# Mutating a minibinder against a halobacterial ArsR regulator

The target, an ArsR family transcriptional regulator from Halobacteria: MPTEIKRDGPENDDAYSDDAPLTHVFGESGKVKILSALLSERDHDLTISDIHKISGVARSTVYENIGELQEMGLVVKTRERGGSQMYQINTDNEIVDHISKVEELAFERLLELER

The starting design, an 80-residue minibinder: SAYERARKAAKLIVDTLHQEIRSNELPDAAVRERVTALFARAVEIFEAFKDVKDPKLDRLKARMERLRPQFKERVRAISQ

Here is the predicted structure of the unmutated complex.
Amino acid sequence: MPTEIKRDGPENDDAYSDDAPLTHVFGESGKVKILSALLSERDHDLTISDIHKISGVARSTVYENIGELQEMGLVVKTRERGGSQMYQINTDNEIVDHISKVEELAFERLLELER
Amino acid sequence: SAYERARKAAKLIVDTLHQEIRSNELPDAAVRERVTALFARAVEIFEAFKDVKDPKLDRLKARMERLRPQFKERVRAISQ
């Protein structure tokens, strides 16, 4: 009986952050994918589980990177809901404003490349 | 392949729609026109490949279908 290990193509190419515009600028690091996920949901705070699902980054990696994003002031803790800490992109931070503009311009450039 | 390029283009378009509609800023006329055009482009891709069985394409279409009413609601709220 043949043994087959099925993979659905490259890692997590199904998640929102997969192939996101910021990854085309900065590479596909977990940090970049997490930022892309939080920016896509800027109006809401998210749990680690939400970030994992949207970014496609393993929960342990999200947990390891979220601290650095907080230290840079890019992400803030908001509240707890059902025992889960919630996080949100910090739209009051000028760095976030510039990252958002980079993302916007990258979207436009990628659309131009698609004709 | 032609399909793979089209699926990636559809993802890019749907991601762009997501970003435009999720902005905290109220959409002006230029943004509304661009969003309408992007929806039309995505629909063209989904129609061109409607017979392809691919869960990734189905999920992209589902994402687009969720975004459309959200955008219409934002536009109606502005008009009030």

The site drew on three stretches of the target: a mostly looped region from Asp8 to His24, a helix end and loop from Leu39 to His44, and the last helix and chain end from Glu103 to Arg115.

All structures and outcomes here came from a computer model, with nothing measured in an assay. A script chose the binder mutations, and each candidate was compared with the working design, the best one up to that point. Residues below belong to the binder unless marked as the target's.

## p.Ile13Lys and p.Lys56Pro

With p.Ile13Lys in helix 1 and p.Lys56Pro in helix 3, predicted affinity decreased, and both were dropped. Proline can disrupt a helix, but neither this candidate nor the start could be placed reliably on the target, so contacts offered no explanation.

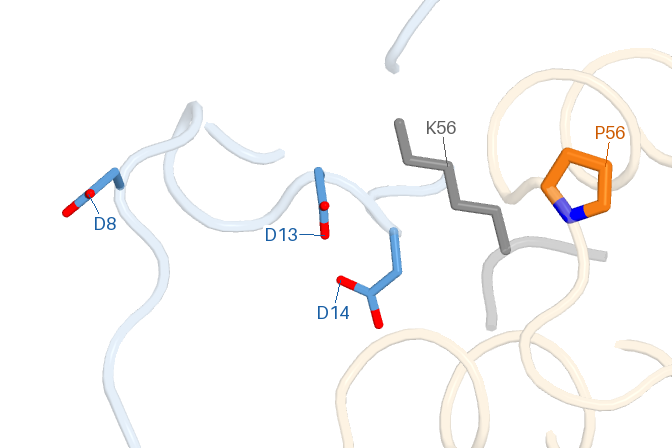
The p.Lys56Pro site, with the old side chain in gray, the new one in orange, and target Asp8, Asp13 and Asp14 in blue. Throughout, dashed lines are the polar contacts of just the one model drawn; the description keeps to bonds found in a majority of the models.

## p.Leu12Ile and p.Asp15Trp

The helix 1 pair p.Leu12Ile and p.Asp15Trp scored below the start and was set aside. One moved a side-chain branch and the other replaced an acid with a bulky ring, but the binding mode remained too uncertain to interpret either.

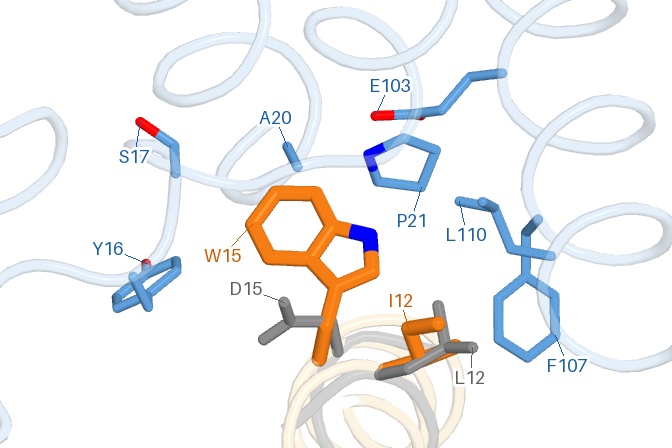
Mutations p.Leu12Ile and p.Asp15Trp, with target residues including Tyr16, Pro21 and Phe107.

## p.His18Leu

The candidate carrying p.His18Leu in helix 1 was predicted to bind more weakly and was discarded. Exchanging a polar ring for a hydrophobic side chain left the binder's placement unresolved.

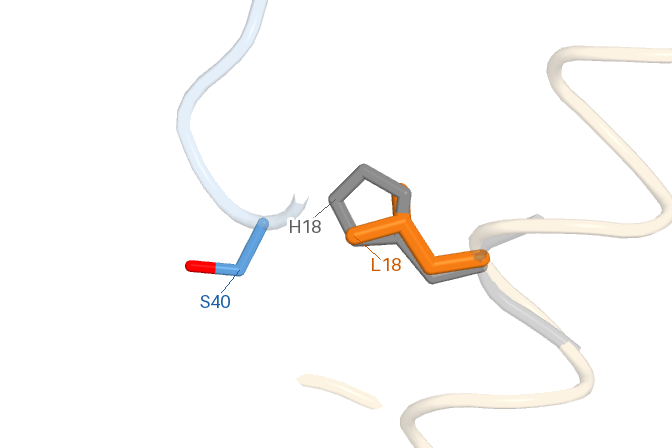
The p.His18Leu site and target Ser40, with the old binder overlaid on the new pose.

## p.Gln19Asp and p.Arg34Ser

Together, p.Gln19Asp in helix 1 and p.Arg34Ser in helix 2 lowered predicted affinity and were not kept. Both made the binder more negative, which may have suited this acidic target poorly, though no dependable contacts supported that idea.

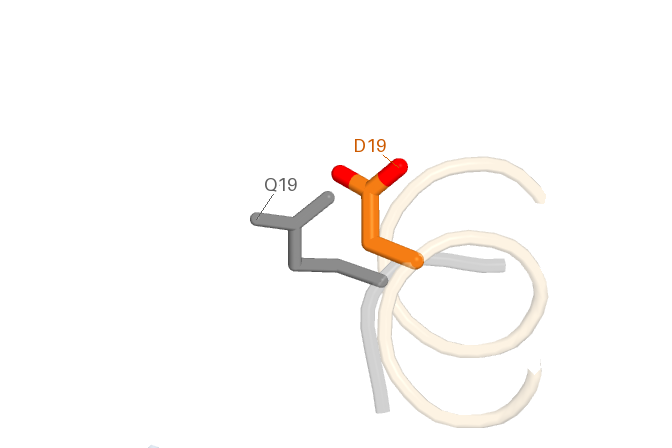
The p.Gln19Asp site, with the old binder overlaid on the new pose and no target residue near enough to draw.

## p.Leu38Ile

By the model, p.Leu38Ile in helix 2 made binding less likely, so leucine stayed. Isoleucine is generally less comfortable in a helix, but without a trustworthy complex the cause was unclear.

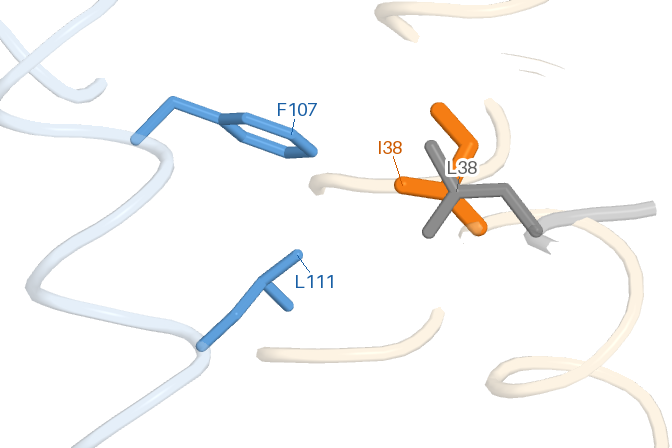
The p.Leu38Ile site with target Phe107 and Leu111.

## p.Arg63Tyr

In helix 3, p.Arg63Tyr gave a candidate predicted to bind worse, and the start remained the working design. A positive charge was lost, but there was no settled binding mode to show whether that mattered.

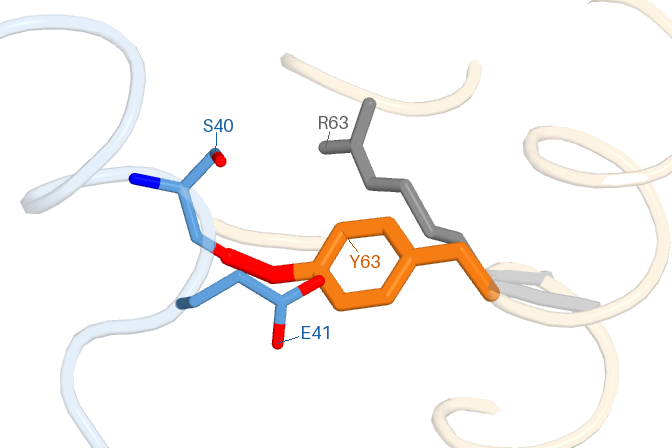
The p.Arg63Tyr site with target Ser40 and Glu41, the old binder superimposed on the new pose.

## p.His18Arg

With p.His18Arg in helix 1, predicted affinity increased, and this became the working design. The previously unplaced binder now had a defined pose, in which Arg18 formed a salt bridge with target Glu41. Since leucine had scored below histidine here, the benefit probably came from arginine's charge and reach.

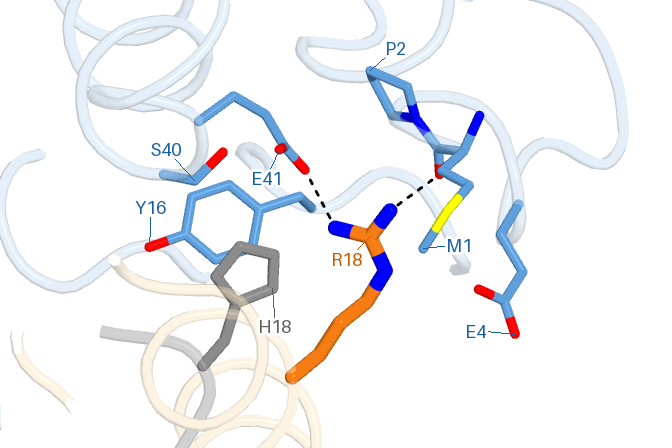
The p.His18Arg site, with target residues including Tyr16, Ser40 and Glu41.

## p.Arg22Ile and p.Arg41Met

Combining p.Arg22Ile in helix 1 with p.Arg41Met in helix 2 sharply decreased predicted affinity, so both arginines stayed. Arg22 had formed a salt bridge with target Glu41, and Arg41 another with target Glu114. Neither hydrophobic replacement could pair with an acid, which may explain why the pose became uncertain.

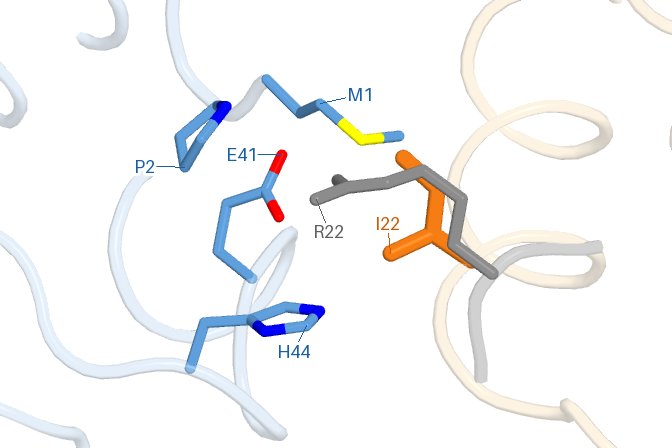
The p.Arg22Ile candidate overlaid on the earlier pose, with target residues including Glu41 and His44.

## p.Asp15Asn and p.Thr16Ile

The candidate with p.Asp15Asn and p.Thr16Ile in helix 1 was predicted to bind much more tightly, and both were carried forward. As before, position 15 rested against target Tyr16 and position 16 against target Phe107. Among shifts elsewhere, Lys11 gained a salt bridge with target Asp19, while Gln19 lost a hydrogen bond to target Tyr16.

Removing a negative charge near an acidic surface may have helped, as may placing a more hydrophobic side chain against an aromatic ring. The two effects could not be separated.

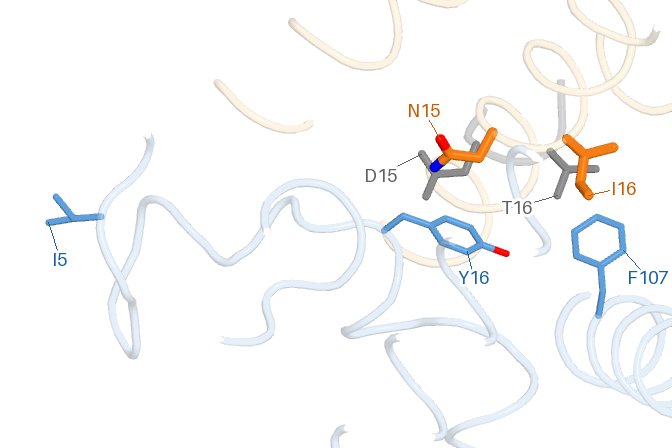
Mutations p.Asp15Asn and p.Thr16Ile with target Ile5, Tyr16 and Phe107.

## p.Ala6Leu and p.Ile13Leu

The helix 1 mutations p.Ala6Leu and p.Ile13Leu scored far below the working design and were dropped. Ala6 had sat against target Glu114, and Ile13 against target Phe107 and Leu111. The candidate had no reliable placement, perhaps because added bulk or altered branching spoiled that fit.

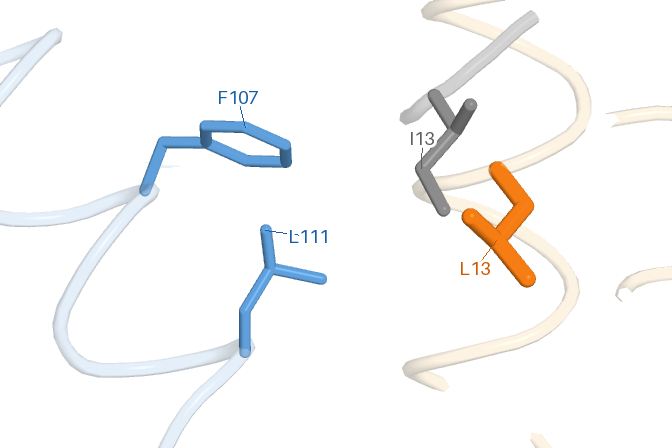
The p.Ile13Leu site with target Phe107 and Leu111.

## p.Arg41Tyr

On its own, p.Arg41Tyr in helix 2 caused a large decrease in predicted affinity and was rejected. Arginine had made a salt bridge with target Glu114 and a hydrogen bond to the backbone of target Leu111. Tyrosine made neither and lay against target Arg115. This suggested that arginine's polar contacts mattered, consistent with the earlier pair containing methionine.

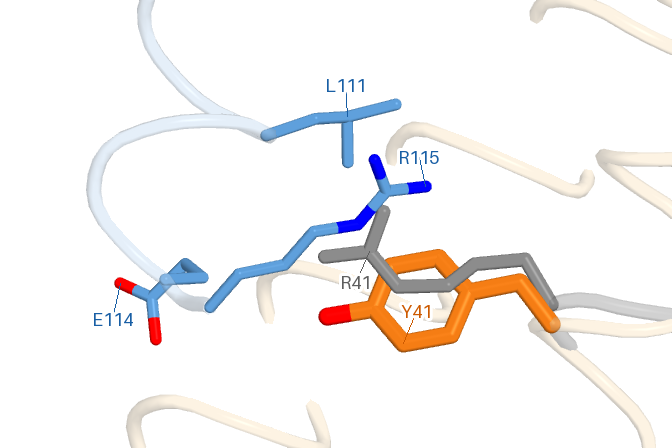
The p.Arg41Tyr site with target Leu111, Glu114 and Arg115.

## p.Ala6Lys and p.Lys11Tyr

With p.Ala6Lys and p.Lys11Tyr in helix 1, the binder was predicted to bind worse, and neither was retained. Lys6 kept alanine's contact with target Glu114 and added a hydrogen bond to its backbone. Tyr11, however, only grazed target Asp19, giving up lysine's salt bridge there and its contacts with target Asp14 and Ala15. Those losses plausibly outweighed the gain.

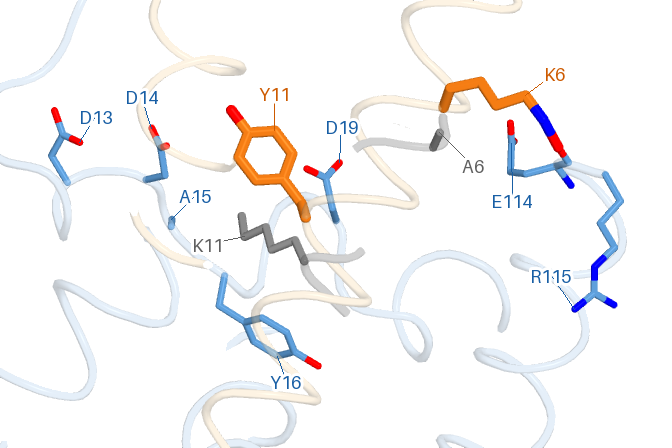
Mutations p.Ala6Lys and p.Lys11Tyr, with target residues including Asp14, Ala15, Asp19 and Glu114.

## p.Gln19Ser and p.Arg22Tyr

Late in helix 1, p.Gln19Ser and p.Arg22Tyr made binding far less likely by the model, and both were discarded. Gln19 had touched target Ser40, while Arg22 had paired with target Glu41 and lain against target His44, with a backbone hydrogen bond too. No dependable pose remained, possibly because tyrosine could not supply the charge.

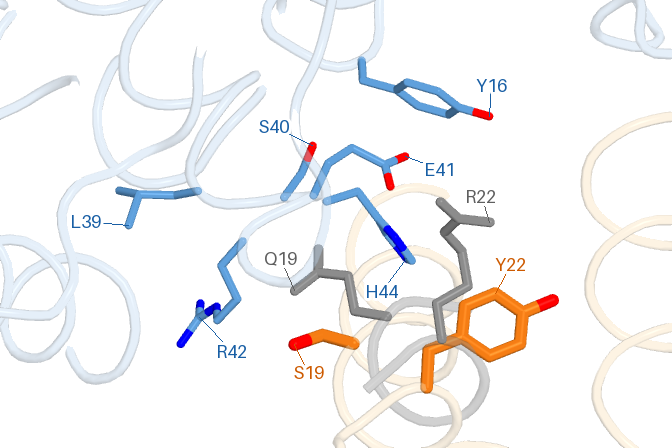
Mutations p.Gln19Ser and p.Arg22Tyr, with target residues including Ser40, Glu41 and His44.

## p.Asn24Leu and p.Ile45Thr

Introducing p.Asn24Leu in the loop after helix 1 and p.Ile45Thr in helix 2 lowered predicted affinity steeply, so the working design stood. Asn24 had met target Asp43 through packing and a backbone hydrogen bond, whereas Ile45 had only brushed target Glu114. That made the loop mutation a reasonable suspect, but the new pose was uncertain and neither was tested alone.

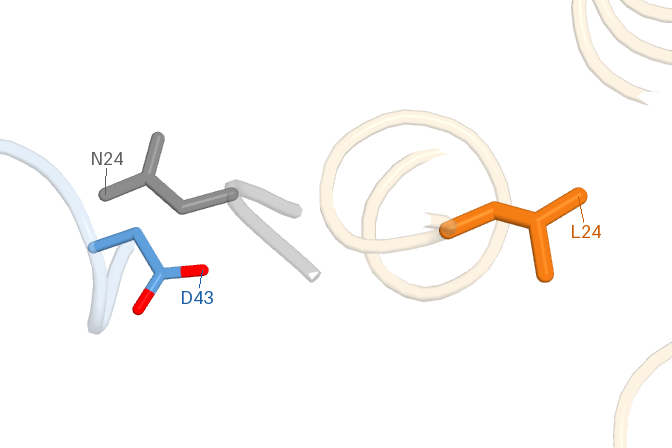
The p.Asn24Leu candidate superimposed on the earlier pose, with target Asp43.

## p.Gln19Ser

Alone, p.Gln19Ser in helix 1 scored below the working design and was not adopted. Glutamine's packing against target Ser40 gave way to hydrogen bonds with that residue's backbone and with target Arg42, so the contacts did not readily explain the decline. It was milder than when p.Arg22Tyr came along, implicating that mutation in the larger loss.

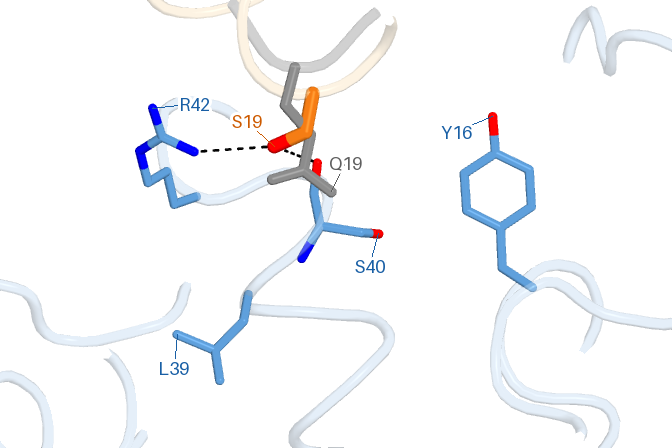
The p.Gln19Ser site with target Tyr16, Leu39, Ser40 and Arg42.

## p.Ala6Ile and p.Arg22Gly

The candidate with p.Ala6Ile and p.Arg22Gly, toward opposite ends of helix 1, was predicted to bind much more weakly and was dropped. Ala6 had contacted target Glu114, and Arg22 target Glu41 and His44, but the binder could no longer be placed with confidence. Glycine offers no charge and tends to loosen helices, although extra bulk at position 6 may also have contributed.

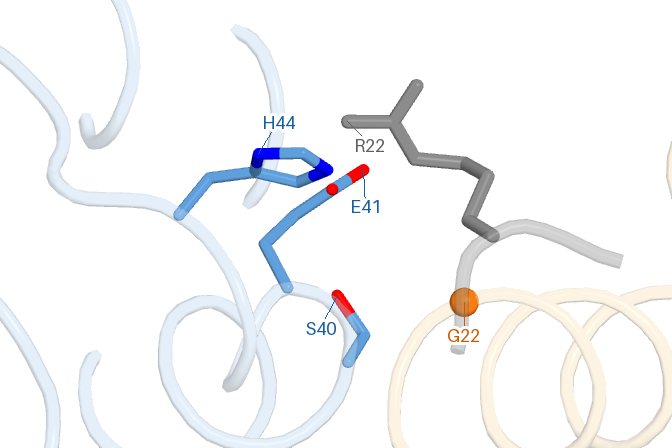
The p.Arg22Gly site with target Ser40, Glu41 and His44.

## p.Ile16Lys and p.Asp58Ala

Pairing p.Ile16Lys in helix 1 with p.Asp58Ala in helix 3 increased predicted affinity, and both entered the working design. Like isoleucine, Lys16 lay against target Phe107, a contact that lysine's long hydrocarbon stem can support. Position 58 had no consistent target contact before or after. Elsewhere, Lys11 gained a hydrogen bond to the backbone of target Asp18.

Both mutations made the binder more positive, so either could have improved attraction to the acidic target.

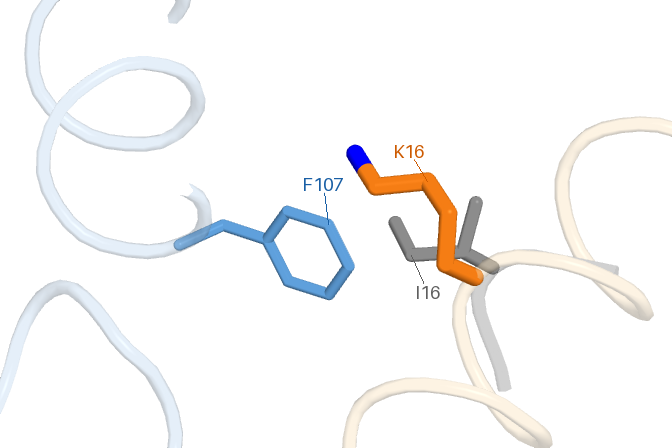
The p.Ile16Lys site with target Phe107.

## p.Lys8Asn and p.Asn15Gln

With p.Lys8Asn and p.Asn15Gln in helix 1, the candidate was predicted to bind better and became the working design. Position 8 traded a salt bridge with target Asp19 for a hydrogen bond to its backbone. Gln15 kept the contact with target Tyr16 and also reached target Ser40, packing against it and hydrogen bonding to its backbone. Lys11 and Leu12 gained contacts with target Tyr16, suggesting a closer fit along the helix.

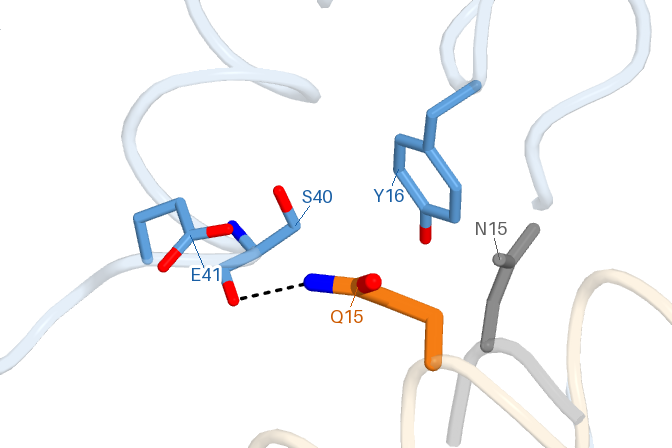
The p.Asn15Gln site with target Tyr16, Ser40 and Glu41.

## p.Gln15Asn

The helix 1 reversal p.Gln15Asn, with Asn8 left in place, decreased predicted affinity, so glutamine stayed. Asparagine still touched target Tyr16 but no longer reached target Ser40, and neighboring Asn8, Lys11 and Leu12 lost contacts they had just gained. The two amides differ by a single methylene group, so reach was the likely reason.

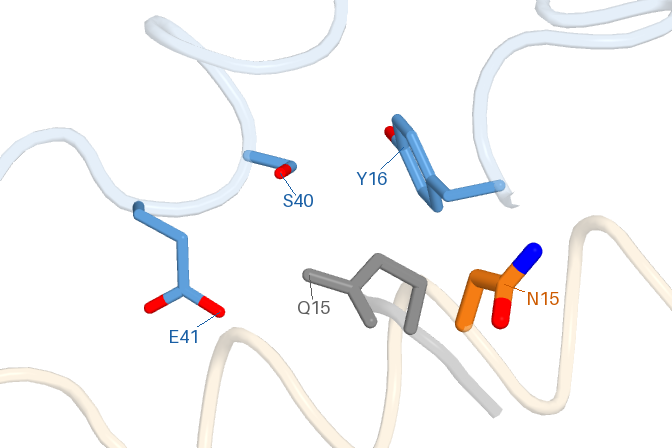
The p.Gln15Asn site with target Tyr16, Ser40 and Glu41.

## The final design

The best design carried p.Lys8Asn, p.Asp15Gln, p.Thr16Lys, p.His18Arg and p.Asp58Ala. It was predicted to bind far better than the start, with a confidently modelled interface.

Its sequence: SAYERARNAAKLIVQKLRQEIRSNELPDAAVRERVTALFARAVEIFEAFKDVKDPKLARLKARMERLRPQFKERVRAISQ

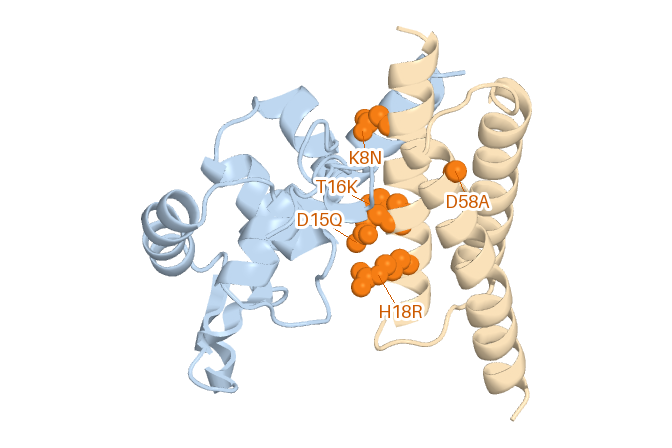
The final complex, with the target in pale blue, the binder in pale orange, and side chains that differ from the start as orange spheres.

## What this target wants from a binder

The predictions favored long, positive side chains facing the target's acids. The clearest cases were Arg18 against target Glu41 and Arg41 against target Glu114, each supported by a single mutation. Arg22 also paired with target Glu41, and every candidate lacking it scored far lower, though each carried a second mutation. In the final model, Lys16 formed salt bridges with target Glu103 and Glu104, and Arg34 with target Glu104 and Glu108. Arg7, Lys56 and Arg59 met acids near the target's N terminus.

Between the charges, the modelled interface used aliphatic side chains: Leu12, Ile13 and Leu38 gathered around target Phe107. The target's exposed backbone suited hydrogen bond donors with enough reach, notably glutamine at position 15 for target Ser40 and lysine at position 11 for the loop around target Tyr16. Ser23 and Asn24 added hydrogen bonds with target Asp43.

The predictions argued against replacing interface arginines with neutral residues, shortening Gln15 or Gln19, or assuming that leucine and isoleucine are interchangeable. Enlarging Ala6 and adding negative charge also looked unfavorable, though that evidence came only from paired mutations.